Researcher: A glutamate in a target loop meets the starting antibody through both its backbone and its side chain. The target is an AsnC family protein from Pelagimonas varians, and the binder is an Fv.

Target: MTCLFVQIQCRPGTTYKVADEIALREFHSELYSTSGQYELLMKLYVPEDEDVGKYINAKLMDIDGIERTFTTLTFKAF

Starting Fv: VH: DVQLQESGPSLVKPSQTLSLTCSVTGDSVFVGRWSWIRKFPGNRLEYMGYVNNKGKTHYNPSLKSRISITRDTSKNQYYLDLNSVTTEDTATYYCANRLYRYWGQGTLVTVSA VL: DIVLTQSPATLSVTPGNSVSLSCRASQSVGSRLHWYQQKSHESPRLLIKFADTRMSGIPSRFSGSGSGTDFTLSINSVETEDFGMYFCQQLTRGSSTFGGGTKLEIK

Predicted complex (target, then binder):
Amino acid sequence: MTCLFVQIQCRPGTTYKVADEIALREFHSELYSTSGQYELLMKLYVPEDEDVGKYINAKLMDIDGIERTFTTLTFKAF
Amino acid sequence: DVQLQESGPSLVKPSQTLSLTCSVTGDSVFVGRWSWIRKFPGNRLEYMGYVNNKGKTHYNPSLKSRISITRDTSKNQYYLDLNSVTTEDTATYYCANRLYRYWGQGTLVTVSA
Amino acid sequence: DIVLTQSPATLSVTPGNSVSLSCRASQSVGSRLHWYQQKSHESPRLLIKFADTRMSGIPSRFSGSGSGTDFTLSINSVETEDFGMYFCQQLTRGSSTFGGGTKLEIK
Repeated sequence: MTCLFVQIQCRPGTTYKVADEIALREFHSELYSTSGQYELLMKLYVPEDEDVGKYINAKLMDIDGIERTFTTLTFKAF
Repeated sequence: DVQLQESGPSLVKPSQTLSLTCSVTGDSVFVGRWSWIRKFPGNRLEYMGYVNNKGKTHYNPSLKSRISITRDTSKNQYYLDLNSVTTEDTATYYCANRLYRYWGQGTLVTVSA
Repeated sequence: DIVLTQSPATLSVTPGNSVSLSCRASQSVGSRLHWYQQKSHESPRLLIKFADTRMSGIPSRFSGSGSGTDFTLSINSVETEDFGMYFCQQLTRGSSTFGGGTKLEIK
């Protein structure tokens, strides 16, 4: 399992609705609302042999209010 | 695509344990929330419980003394055990996932002597 | 426990007419209310999530509204394939309940 962080930009007024949808899908490890350019920060684990972009798109499919995402790969935890 | 399929006995005697299997393809039972729901004669739906991505379970309080939901990630299956059944447990049993977007086809289980 | 009360229990309608189905919660569920259709011999199908968000592939004649305790599923110009059972569901992080259902049938 590879650890990833995904920042999620939401359409104005949709952030908590997007967060509730992700919370019910339970594919994530952690989910936070954040300040700055993005509204949500999500931590998740992806199987080592998966295409990361395809996996994240599939898990976020049909969530209304997501405008863009930014994925940060990790290599090592300390 | 994600597909769910229930299997198990169609007839169970009172006081026995009802045991059902949900076989999953297209997704891993290690990830997400995996639920059991049943539909009684008369078209009433009842949420029974789930197992989640952390292996934790939640059960409908009306069932929690009799219900167990487990999973086997190597077989990509999850299971329902309902102890001490009565004729009131006669229902169609469904497995379902994620905001109940994916459902199995359902299996009718009759409890009778 | 949150109780969901659906009304009417049965709704007879001529195809082409519009209908509204009611779901009332015993306490506020915010927008965490979802609508399902179940036709004979089929599994339930999710129509509307989070009170008002239509699922992909669901015809635009279906719409949902409401928040808190009072929710409505509207079907404009009912078609023959729309007859069957309709259920509302509340889904919180540690709980879920279904309403008793509304049967939509041909008049």

How do they fit together?

Modeller: All structures and binding outcomes here are computed predictions, not measurements. HC and LC mark the binder's heavy and light chains, each numbered sequentially; residues without a prefix are the target's. That glutamate, E26, meets HC G32, HC R33 and HC N53, while the light chain covers the helix bearing K17, D20, E21 and L24.

Researcher: What does the first trial, HC R98G, do?

Modeller: Predicted affinity rises. The CDR-H3 arginine lies against R25 and near K59, both positive, whereas glycine only grazes L24. Relief of charge repulsion is the likely gain. This becomes the parent sequence, the best so far, on which further substitutions are made.

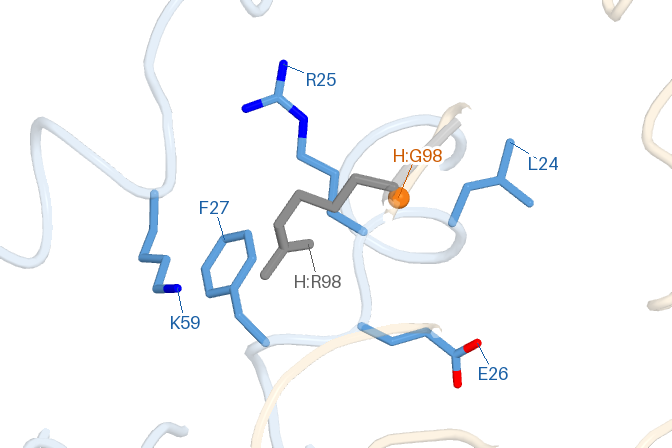
HC R98G near L24, R25 and K59, with the old side chain gray, the new one orange and target residues blue. Dashes in these pictures mark polar contacts in a single prediction; some don't hold up in repeat predictions, and the text doesn't count them.

Researcher: And HC V31K + LC K49Y + LC T53H?

Modeller: The calculation strongly disfavors it, so the parent sequence stays. In the parent, HC V31 rests on F27, LC T53 brushes D64, and framework residue LC K49 binds E21 and the backbone of D62. The variant cannot be placed reliably. Losing the E21 salt bridge may matter, but no substitution is isolated.

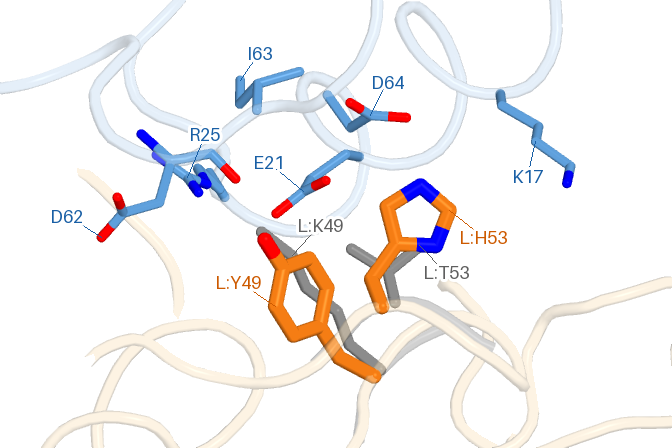
LC K49Y + LC T53H laid onto the parent's pose, near E21, D62 and D64.

Researcher: What about HC G32R + LC F50K + LC L91I?

Modeller: It is predicted to destabilize the complex greatly, and is dropped. HC G32 normally hydrogen-bonds to E26 backbone to backbone, while LC F50 and LC L91 cover L24. No dependable binding mode emerges, so crowding at the loop and lost aromatic packing are only possibilities.

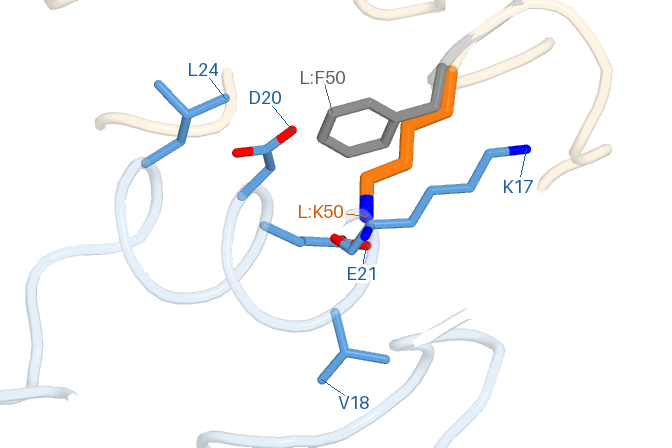
LC F50K laid onto the parent's pose, near D20, E21 and L24.

Researcher: How does HC V31A + HC L99I + LC S95P fare?

Modeller: The modelled interface improves, and all three are carried forward. HC A31 keeps the F27 contact and adds a backbone hydrogen bond to K59. HC I99 shifts from E21 and L24 to R25, and LC P95 makes no lasting contact. Elsewhere, HC F30 reaches M1 and Y45 and HC R33 bonds to the L24 backbone, though LC F50 leaves D20. CDR-H1 may be settling closer, but the credit cannot be divided.

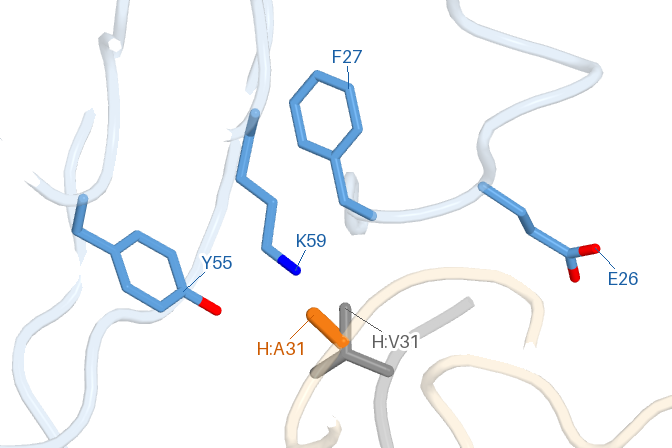
HC V31A beside F27 and K59.

Researcher: What comes of HC R33Y + HC G98W + HC R101L?

Modeller: Predicted affinity falls sharply, and the set is discarded. It removes the salt bridges from HC R33 to E26 and from HC R101 to D62, and puts a bulky ring in place of glycine. Any of these could contribute; the variant's placement is too uncertain to tell.

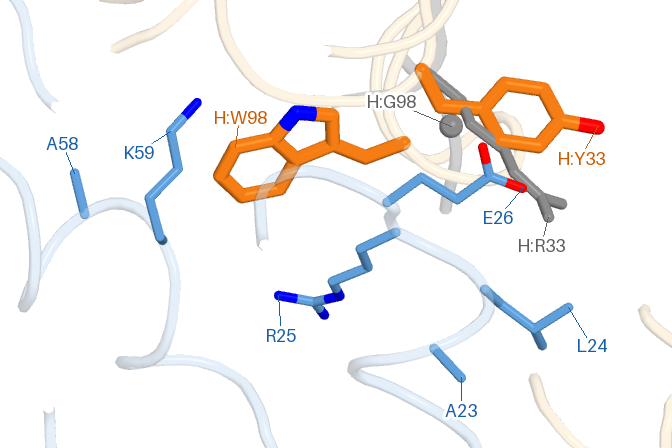
HC R33Y + HC G98W near R25, E26 and K59.

Researcher: And HC S28T + HC F30Y + HC Y50W?

Modeller: The modelled interface deteriorates badly, so the parent sequence stands. HC T28 loses serine's backbone bond to K59. HC Y30 keeps M1 but gives up Y45 and P47, while HC W50, like the tyrosine, hardly reaches E26. HC A31 and HC R33 also lose hydrogen bonds, suggesting that CDR-H1 is displaced.

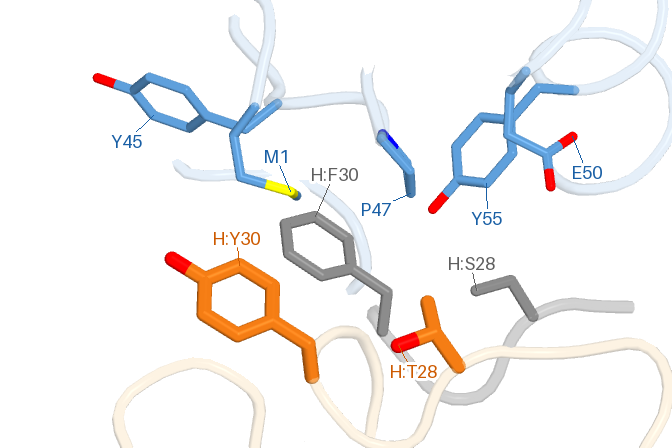
HC S28T + HC F30Y near M1, Y45, P47 and Y55.

Researcher: What does HC R33T do alone?

Modeller: It is predicted to be highly deleterious and is not kept. This CDR-H1 arginine pairs with E26, lies against L24 and bonds to the backbones of L24 and R25. Threonine yields no trustworthy arrangement, probably because it has neither the reach nor the charge.

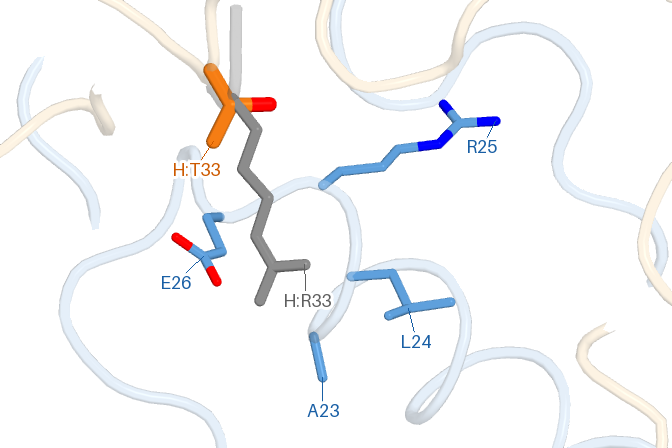
HC R33T beside L24, R25 and E26.

Researcher: And LC R32K?

Modeller: It is predicted to be neutral, leaving the parent sequence unchanged. In CDR-L1, lysine preserves the salt bridge to D20 and leans on that residue instead of L24. LC F50 regains D20, while HC A31 and HC R33 each lose a hydrogen bond. These changes may offset each other.

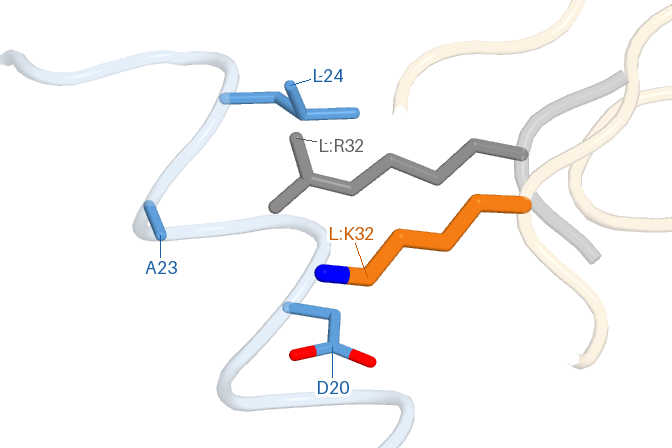
LC R32K beside D20 and L24.

Researcher: What about HC S28K + LC R32K?

Modeller: The pair is predicted to stabilize the complex and enters the parent sequence. HC K28 trades a backbone bond to K59 for salt bridges with D49 and E50, and LC K32 rests on D20. Since the light-chain substitution is neutral alone, the gain probably comes from HC K28 reaching that acidic patch.

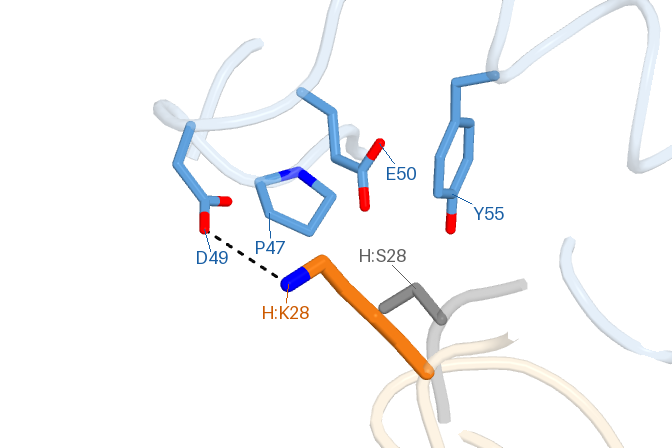
HC S28K near D49 and E50.

Researcher: How does HC R33L fare?

Modeller: Predicted affinity falls steeply, and arginine stays. Leucine retains the backbone bond with R25 and still touches E26, but the salt bridge disappears, as does the packing of HC N52 against E26. Together with threonine's result, this suggests that the position needs a charged partner for the glutamate.

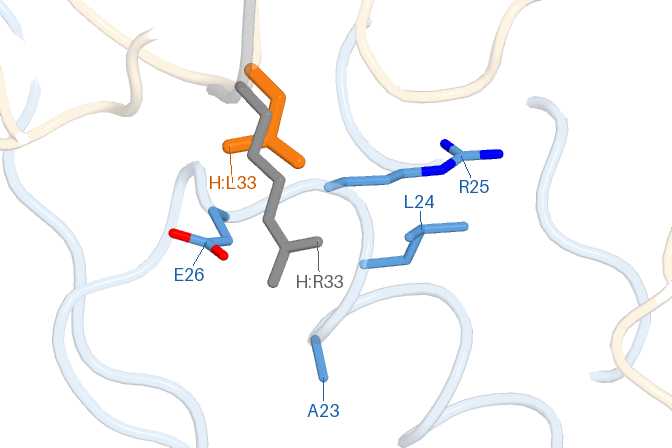
HC R33L beside R25 and E26.

Researcher: And HC G98S?

Modeller: Predicted affinity is essentially unchanged, so glycine remains. Where glycine skims L24, serine contacts R25 and hydrogen-bonds to its backbone, without evident benefit. A small, uncharged residue seems sufficient here.

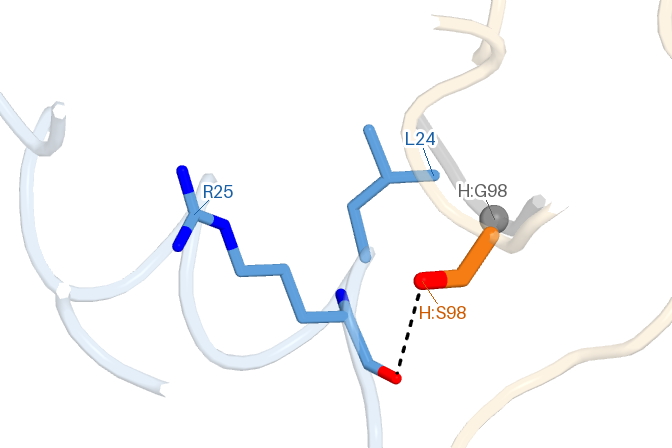
HC G98S beside L24 and R25.

Researcher: What comes of HC K54L + LC K32Y + LC L91F?

Modeller: The set is strongly disfavored by the calculation and dropped. HC L54 loses a marginal contact with S29, LC Y32 hydrogen-bonds to D20, and LC F91 covers L24 as leucine does. These contacts do not explain so large a loss, though removing the positive charge beside D20 might contribute.

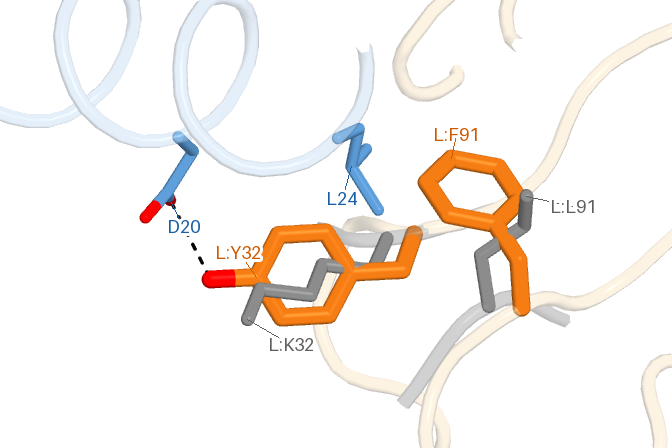
LC K32Y + LC L91F beside D20 and L24.

Researcher: What about HC D27W + HC A31L + LC F50N?

Modeller: It is predicted to destabilize the complex severely, so nothing carries over. The substitutions remove the HC D27 salt bridge to K59, enlarge the residue against F27 and take the LC F50 ring off the helix. With no reliable docking, their effects cannot be separated.

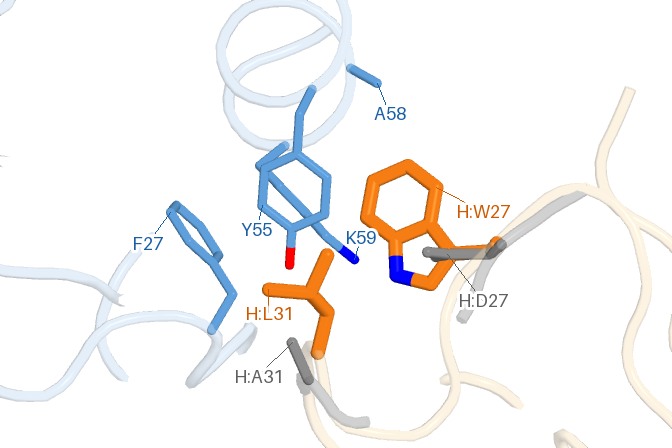
HC D27W + HC A31L laid onto the parent's pose, near F27 and K59.

Researcher: And HC D27L + HC R101Y?

Modeller: The modelled interface deteriorates, and the parent sequence holds. Salt bridges to K59 and D62 give way to glancing contacts, leucine with K59 and tyrosine with E21. Lost charge pairing at either site is a plausible cause.

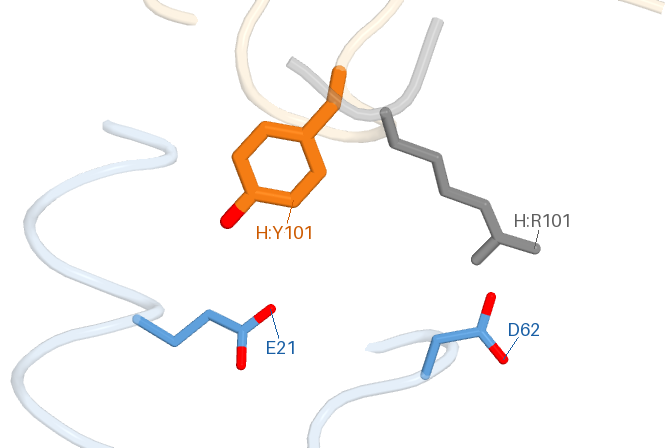
HC R101Y near E21 and D62.

Researcher: How does HC K28Y + HC R101Q + LC G94L fare?

Modeller: The calculation favors it, making it the parent sequence. HC Y28 gives up lysine's salt bridges but lies against P47, E50 and Y55 and hydrogen-bonds to E50. HC Q101 loses the D62 bridge, which thus appears dispensable, and LC L94 has no steady partner. The tyrosine's packing is a possible explanation, although no trial isolates it.

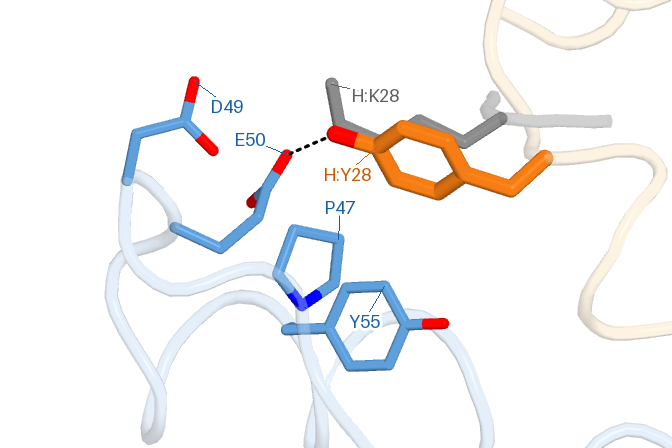
HC K28Y among P47, E50 and Y55.

Researcher: What does LC F50Y do?

Modeller: It is predicted to be strongly deleterious, so phenylalanine stays. The CDR-L2 ring spans K17, D20, E21 and L24, whereas tyrosine keeps only the latter two. The added hydroxyl may lack room, or be costly to bury beside acidic side chains.

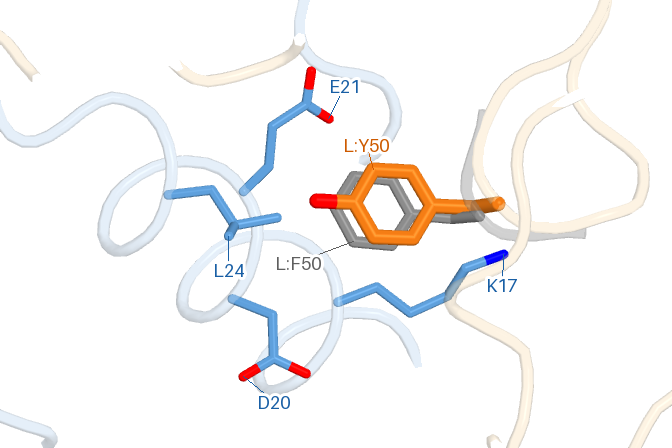
LC F50Y near K17, D20, E21 and L24.

Researcher: And HC K54R + LC R93K?

Modeller: The calculation is indifferent, and neither is adopted. HC R54, in CDR-H2, turns a faint contact with S29 into a hydrogen bond to its backbone, perhaps too exposed to add much. Neither residue at LC position 93 steadily engages the target.

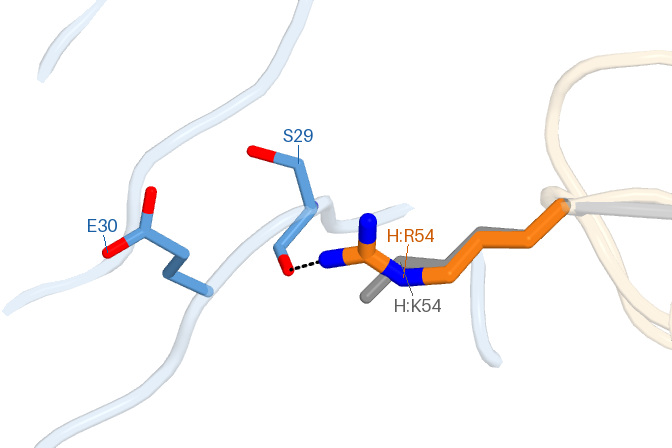
HC K54R beside S29 and E30.

Researcher: What about HC G32P + LC D52K?

Modeller: Predicted affinity falls heavily, and both are rejected. Proline lacks the amide hydrogen that HC G32 may donate to the E26 backbone, and LC D52K turns a salt bridge with K17 into potential repulsion. Either could explain why the variant finds no convincing fit.

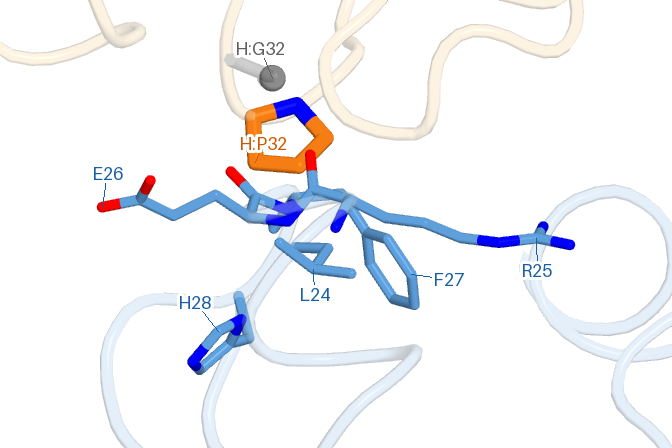
HC G32P laid onto the parent's pose, near R25, E26 and F27.

Researcher: Which design is best overall?

Modeller: The one carrying HC S28Y + HC V31A + HC R98G + HC L99I + HC R101Q + LC R32K + LC G94L + LC S95P. Its interface is confidently modelled, and its predicted binding is far better than the start's.

Final Fv: VH: DVQLQESGPSLVKPSQTLSLTCSVTGDYVFAGRWSWIRKFPGNRLEYMGYVNNKGKTHYNPSLKSRISITRDTSKNQYYLDLNSVTTEDTATYYCANGIYQYWGQGTLVTVSA VL: DIVLTQSPATLSVTPGNSVSLSCRASQSVGSKLHWYQQKSHESPRLLIKFADTRMSGIPSRFSGSGSGTDFTLSINSVETEDFGMYFCQQLTRLPSTFGGGTKLEIK

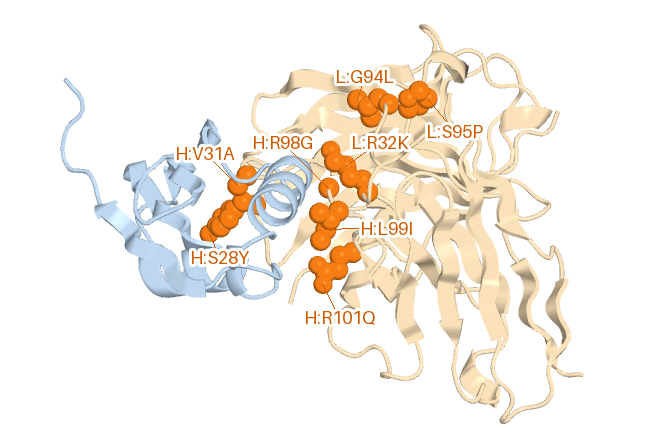
The final complex, with the target pale blue, the binder pale orange and side chains that differ from the start as orange spheres.

Researcher: So what does this target want from a binder?

Modeller: The predictions most clearly favor arginine at HC 33 against E26, phenylalanine at LC 50 on the helix, and a small, uncharged residue at HC 98 near R25 and K59. Either lysine or arginine serves at LC 32 opposite D20.

Combined substitutions give weaker support for tyrosine at HC 28 by E50, phenylalanine at HC 30 by M1 and P47, and small residues at HC 31 and HC 32. The same goes for the charge pairs of HC D27 with K59, LC K49 with E21 and LC D52 with K17.

The calculation argues against shorter, uncharged residues at HC 33, a hydroxyl on the LC 50 ring and arginine at HC 98. An extra hydrogen bond alone need not raise predicted affinity.